Biochemist: Which surface of the target, a DUF1493 family protein, does this nanobody cover?

The target sequence: MNLAPNFPEDPVMQQLLQLLHEEIGLPKHKTLRLQTSINFDLGCNGAEAKQLVEALEQDFAVDLGDYDAYRYFHPPVFDVFLKRRAKGRGDKVPLTIGMLYLAIKTHSWDTQTLENLS

The starting nanobody: AVQLQASGGGFVQPGGSLRLSCAASGFKFYINILNWFRQAPGKEREFVSEILVISGSTYYADSVKGRFTISRDNSKNTVYLQMNSLRAEDTATYYCAKVTIDSGNNRVPAYWGQGTQVTVSS

Structural biologist: A mostly helical face, including target residues from P11 to E23, from Q51 to F60, and around K105. Numbering runs sequentially along each chain, with no antibody scheme. Every structure and binding outcome here comes from computation, not experiment.

Biochemist: Call the best design so far the parent. In its CDR3, K98 rests against target D59 and hydrogen-bonds to the backbone of Q58 and D59. Is binding gained or reduced with K98T?

Structural biologist: Greatly reduced, the prediction says, and the mutant has no reliable placement on the target. Threonine is probably too short to reach those backbone carbonyls, and it lacks the positive charge that suits D59. K98 stays.

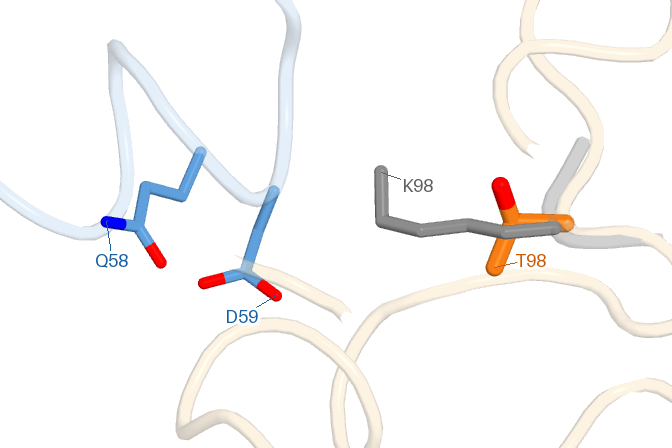
K98T overlaid on the parent's pose, with the old side chain gray, the new one orange, and target Q58 and D59 blue. Each close-up shows one of several predicted models, with close polar atoms joined by dashes; the text counts only contacts that most of the models share.

Biochemist: In CDR2, I54 lies against target Q14, Q15 and Q18. Which binds more tightly, the I54G mutant or the parent?

Structural biologist: Neither; they look equivalent in the model, so the parent stays. Glycine only grazes Q18, and binder K98 loses its hydrogen bond to the target's D59 backbone. The isoleucine's bulk apparently adds little overall.

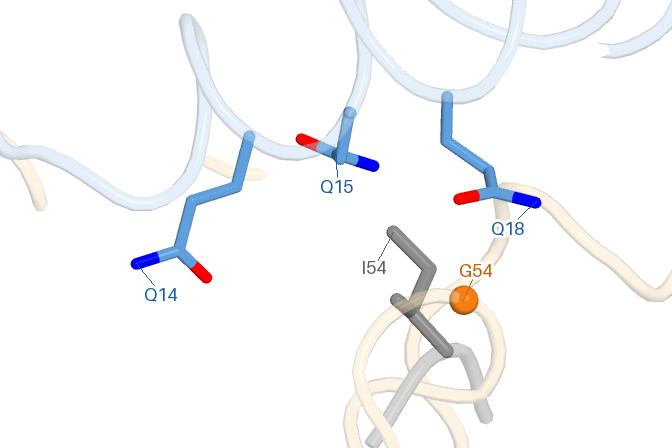
I54G beside target Q14, Q15 and Q18.

Biochemist: K28 in CDR1 contacts target L19, A55 and D59, forms a salt bridge with E23, and hydrogen-bonds to Q51 and, through its backbone, D59. Would K28R tighten or loosen the grip?

Structural biologist: Tighten it, by prediction, and this mutant becomes the parent. Arginine gives up L19 but keeps the other partners and adds salt bridges to target E54 and D59. Its broad guanidinium group can engage several carboxylates, which likely suits this acidic cluster better than lysine's single amine.

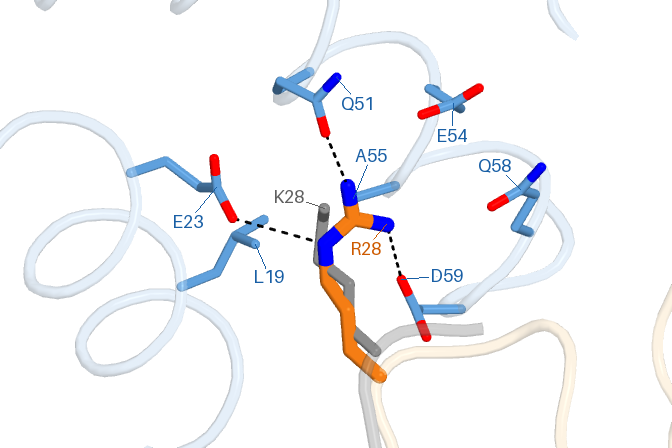
K28R among target L19, E23, Q51, E54, A55, Q58 and D59.

Biochemist: T100 in CDR3 sits against target F60 and H107. Does T100S gain or lose binding?

Structural biologist: It loses predicted binding, so the parent stands. Serine hardly reaches either ring, and binder K98 drops its hydrogen bond to the target's Q58 backbone. Threonine's methyl group seems to supply useful nonpolar contact.

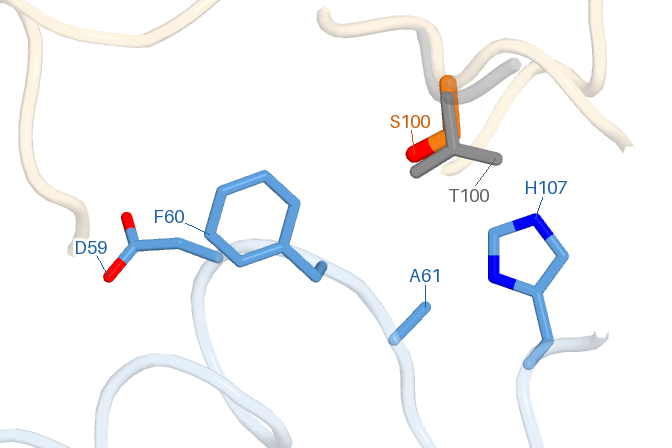
T100S near target D59, F60, A61 and H107.

Biochemist: Y30 in CDR1 leans on target Q18 and E22, while R107 in CDR3 just brushes P11. Compare the double mutant Y30L, R107K with the parent: which binds more tightly?

Structural biologist: The parent, by a wide computed margin, and it stays. The mutant settles into no dependable pose. Losing tyrosine's broad ring against the helix is a plausible cause, but the two mutations cannot be separated here.

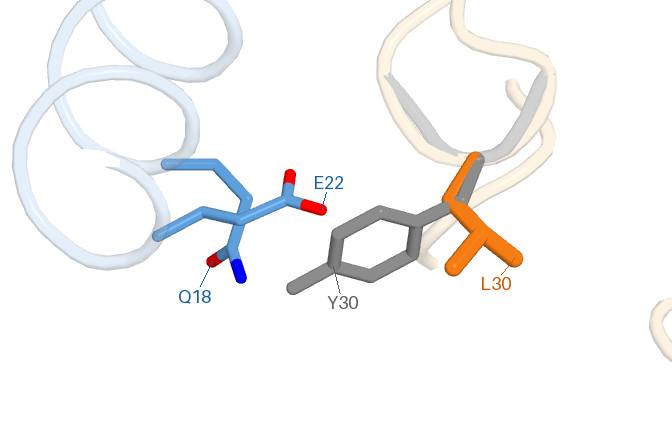
Y30L overlaid on the parent's pose, with target Q18 and E22.

Biochemist: I101 in CDR3 covers target P11 and V12, and its backbone hydrogen-bonds to H107. Would I101E strengthen or weaken the hold?

Structural biologist: Weaken it sharply, in the model, so I101 remains. No clear bound arrangement emerges. A carboxylate is probably costly to strip of water against proline and valine, and nearby target D10 may repel it.

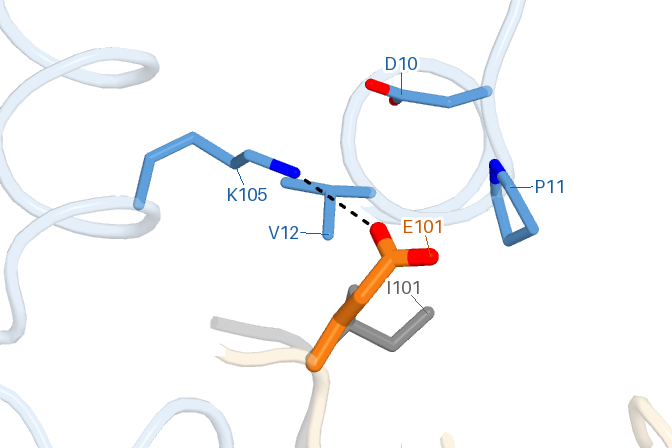
I101E with target D10, P11, V12 and K105.

Biochemist: Back to binder T100, on target F60 and H107, now together with D102, which only skims target K105 and H107. Is binding gained or reduced with T100L plus D102N?

Structural biologist: Gained, as predicted, and both mutations carry forward. Leucine contacts F60, H107 and also target A61, while N102 makes a backbone hydrogen bond to K105. Binder K98 loses its bond to the target's Q58 backbone. Fuller nonpolar packing would fit the serine result, though either mutation could be responsible.

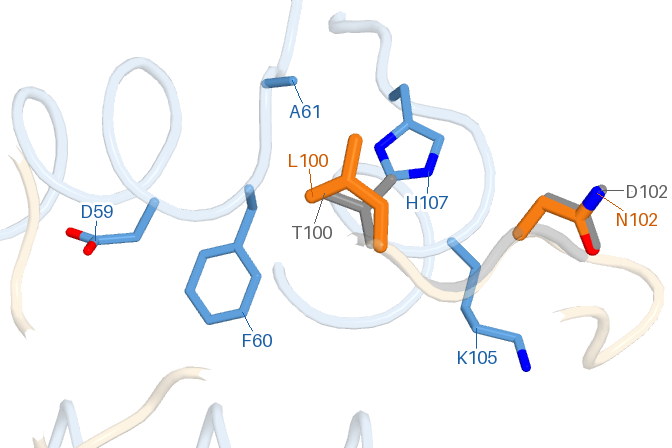
T100L and D102N with target D59, F60, A61, K105 and H107.

Biochemist: F27 in CDR1 has only glancing contact with target Q58 and D59. S103 in CDR3 rests on target K105, and their backbones share a hydrogen bond. Which holds more tightly, the parent or a mutant with F27T and S103D?

Structural biologist: The parent is predicted to bind far better and is kept. The mutant cannot be placed with confidence. Phenylalanine may support the shape of CDR1, or aspartate may upset the backbone pairing, but neither change is isolated.

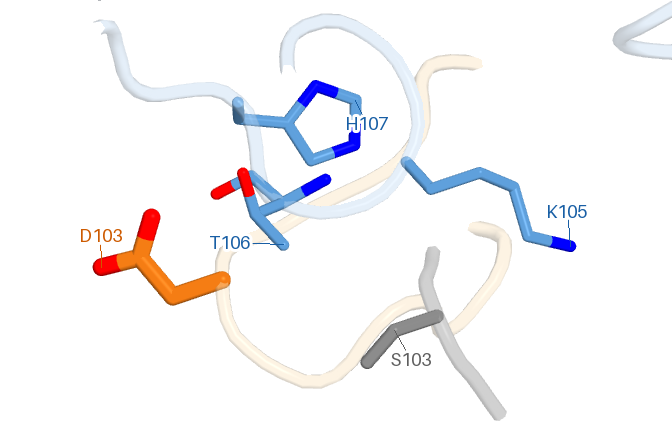
S103D overlaid on the parent's pose, with target K105, T106 and H107.

Biochemist: Binder L100 now nestles against target F60, A61 and H107. Would L100E tighten or loosen the grip?

Structural biologist: Loosen it greatly, by prediction, so leucine stays. There is no trustworthy pose to inspect. As at binder position 101, the likely trouble is a charge pressed against a largely nonpolar patch.

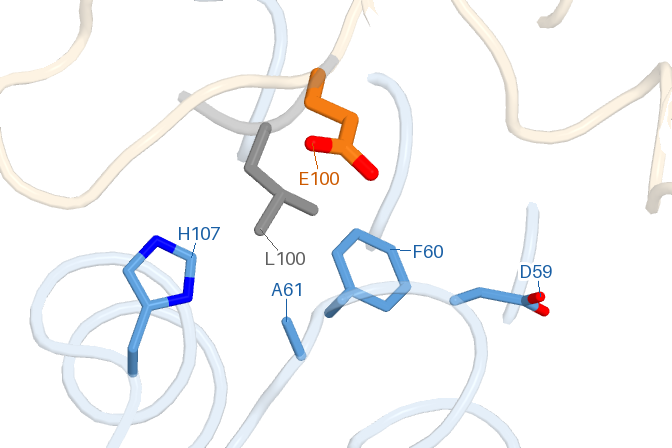
L100E beside target D59, F60, A61 and H107.

Biochemist: L52 in CDR2 touches target P11. Does binding rise or fall with L52N?

Structural biologist: Predicted binding falls steeply, and the parent is unchanged. The model finds no convincing complex. Asparagine is close to leucine in size, but its polar amide is presumably a poor partner for proline's hydrocarbon ring.

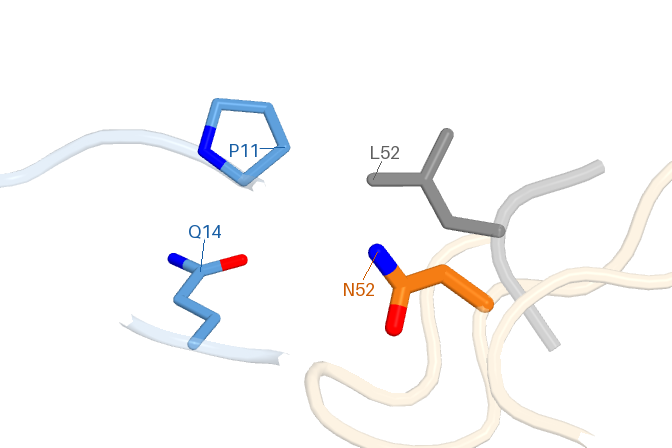
L52N near target P11 and Q14.

Biochemist: Binder I54 still lies along target Q14, Q15 and Q18. Compare I54P with the parent: which binds more tightly?

Structural biologist: The I54P mutant, in the model, and it becomes the parent. Proline keeps Q15 and Q18, and neighboring binder S55 gains a hydrogen bond to Q14. Since glycine makes little difference here, I suspect loop shape matters more than bulk, with proline's constrained backbone positioning S55.

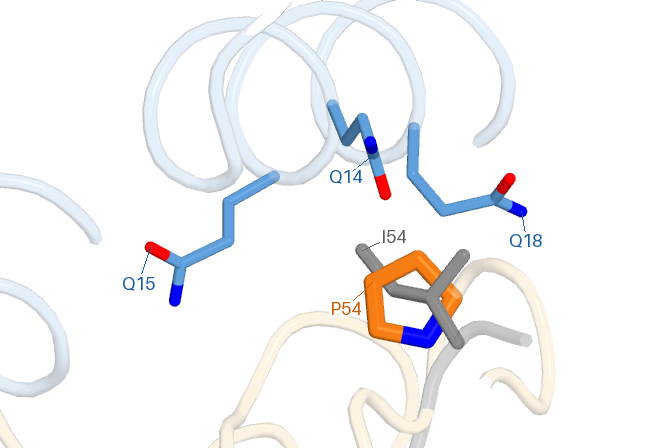
I54P with target Q14, Q15 and Q18.

Biochemist: I33 in CDR1 meets target Q15, and binder I101 has its contacts with P11, V12 and H107. Would I33Y with I101S tighten or loosen the hold?

Structural biologist: It is expected to loosen it severely, and neither mutation is kept. The mutant's placement is uncertain. Tyrosine might crowd the interface, serine might leave P11 and V12 uncovered, or both.

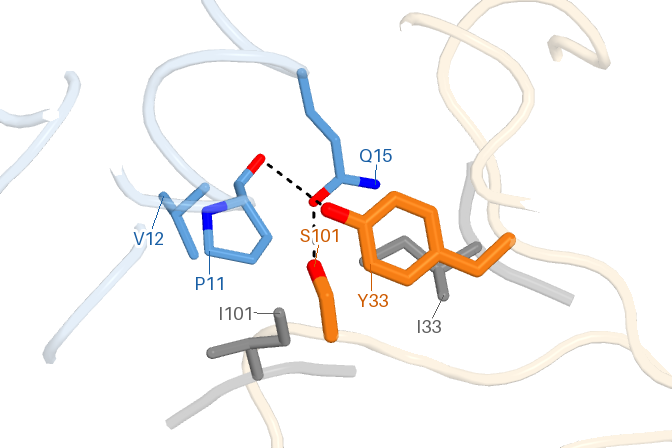
I101S and I33Y with target P11, V12 and Q15.

Biochemist: In this parent, L100 contacts target F60 and H107. Is binding gained or reduced with L100V?

Structural biologist: Neither; predicted binding is about the same, and leucine stays. Valine reaches both rings too, suggesting that nonpolar character matters more here than exact length.

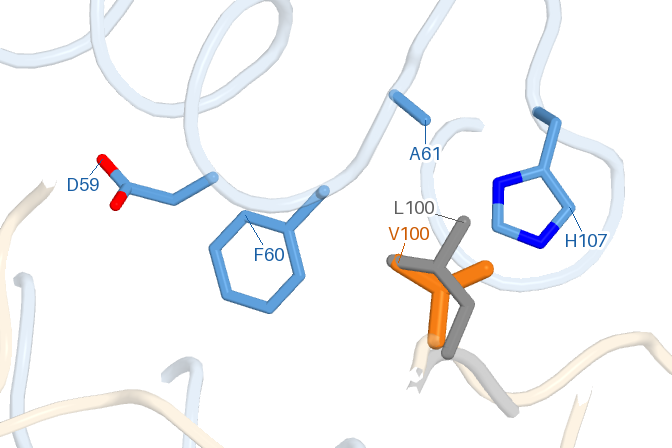
L100V against target D59, F60, A61 and H107.

Biochemist: Binder R107 makes only marginal contact with target P11. Which binds more tightly, R107I or the parent?

Structural biologist: The parent, according to the model, so arginine remains. Isoleucine has no consistent contact with the target. Losing so faint a touch doesn't really explain the decline.

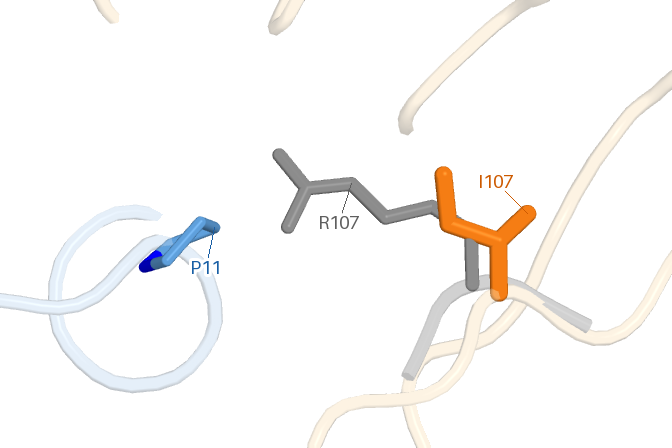
R107I and target P11.

Biochemist: The binder's N105, in CDR3, hydrogen-bonds to the target's K105. Would N105G tighten or loosen the grip?

Structural biologist: Likely neither, the prediction suggests, and the parent stands. Glycine makes no lasting target contact, while binder P54 picks up target Q14. The lost hydrogen bond may be worth little because water can replace it.

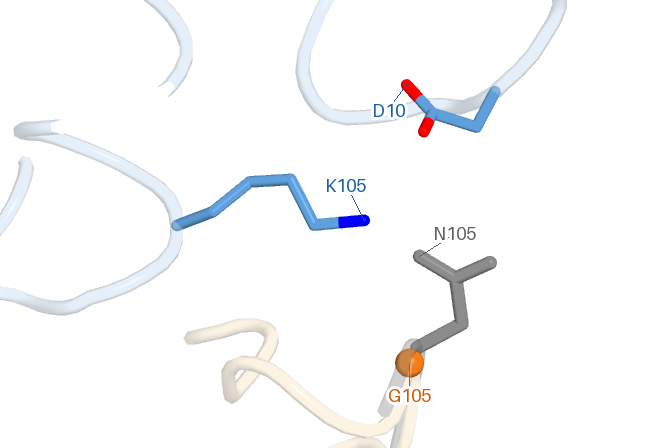
N105G near target D10 and K105.

Biochemist: Consider binder I101 again, lying on target P11 and V12 with its backbone bonded to H107. Is binding gained or reduced with I101Y?

Structural biologist: Neither; computed binding is essentially unchanged, so isoleucine stays. Tyrosine keeps P11 and the H107 bond but loses V12. Binder N102 gains a backbone hydrogen bond to target K105, while binder R28 loses its salt bridge with E23. The ring probably offers nonpolar cover that glutamate and serine cannot.

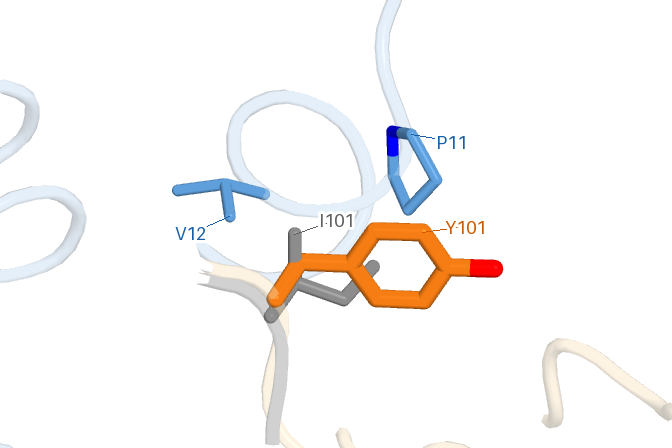
I101Y beside target P11 and V12.

Biochemist: Which design comes out best overall?

Structural biologist: The one carrying K28R, I54P, T100L and D102N. It is predicted to bind far better than the start, with a confidently modelled interface.

Its sequence: AVQLQASGGGFVQPGGSLRLSCAASGFRFYINILNWFRQAPGKEREFVSEILVPSGSTYYADSVKGRFTISRDNSKNTVYLQMNSLRAEDTATYYCAKVLINSGNNRVPAYWGQGTQVTVSS

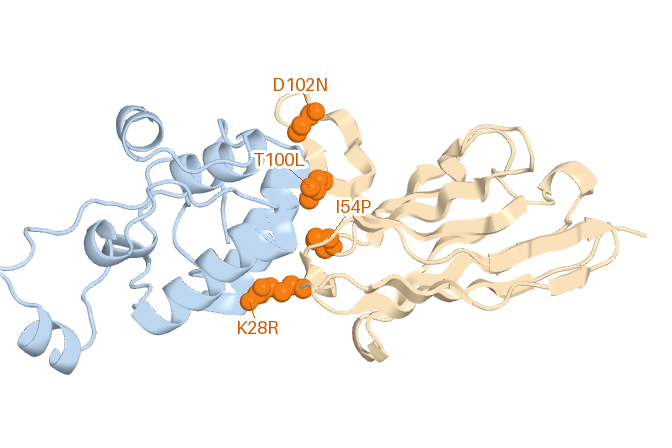
The whole final complex, with the target pale blue, the binder pale orange, and side chains that differ from the start as orange spheres.

Biochemist: So what does this target want from a binder?

Structural biologist: The predictions favor positive charge facing its acidic patch: arginine at binder position 28 for target E23, E54 and D59, and lysine at 98 reaching the D59 backbone. They also favor hydrophobic cover: leucine or valine at 100 over target F60 and H107, and isoleucine or tyrosine at 101 with leucine at 52 around target P11. Along the target's glutamine-rich helix, proline is preferred at binder position 54, with S55 bonding to Q14. Binder N105 looks dispensable, whereas R107 is preferred over isoleucine for unclear reasons.

They disfavor glutamate at 100 or 101, serine at 100, asparagine at 52 and threonine at 98. Binder F27, Y30, I33 and S103 are safest left alone, though that caution rests only on paired mutations.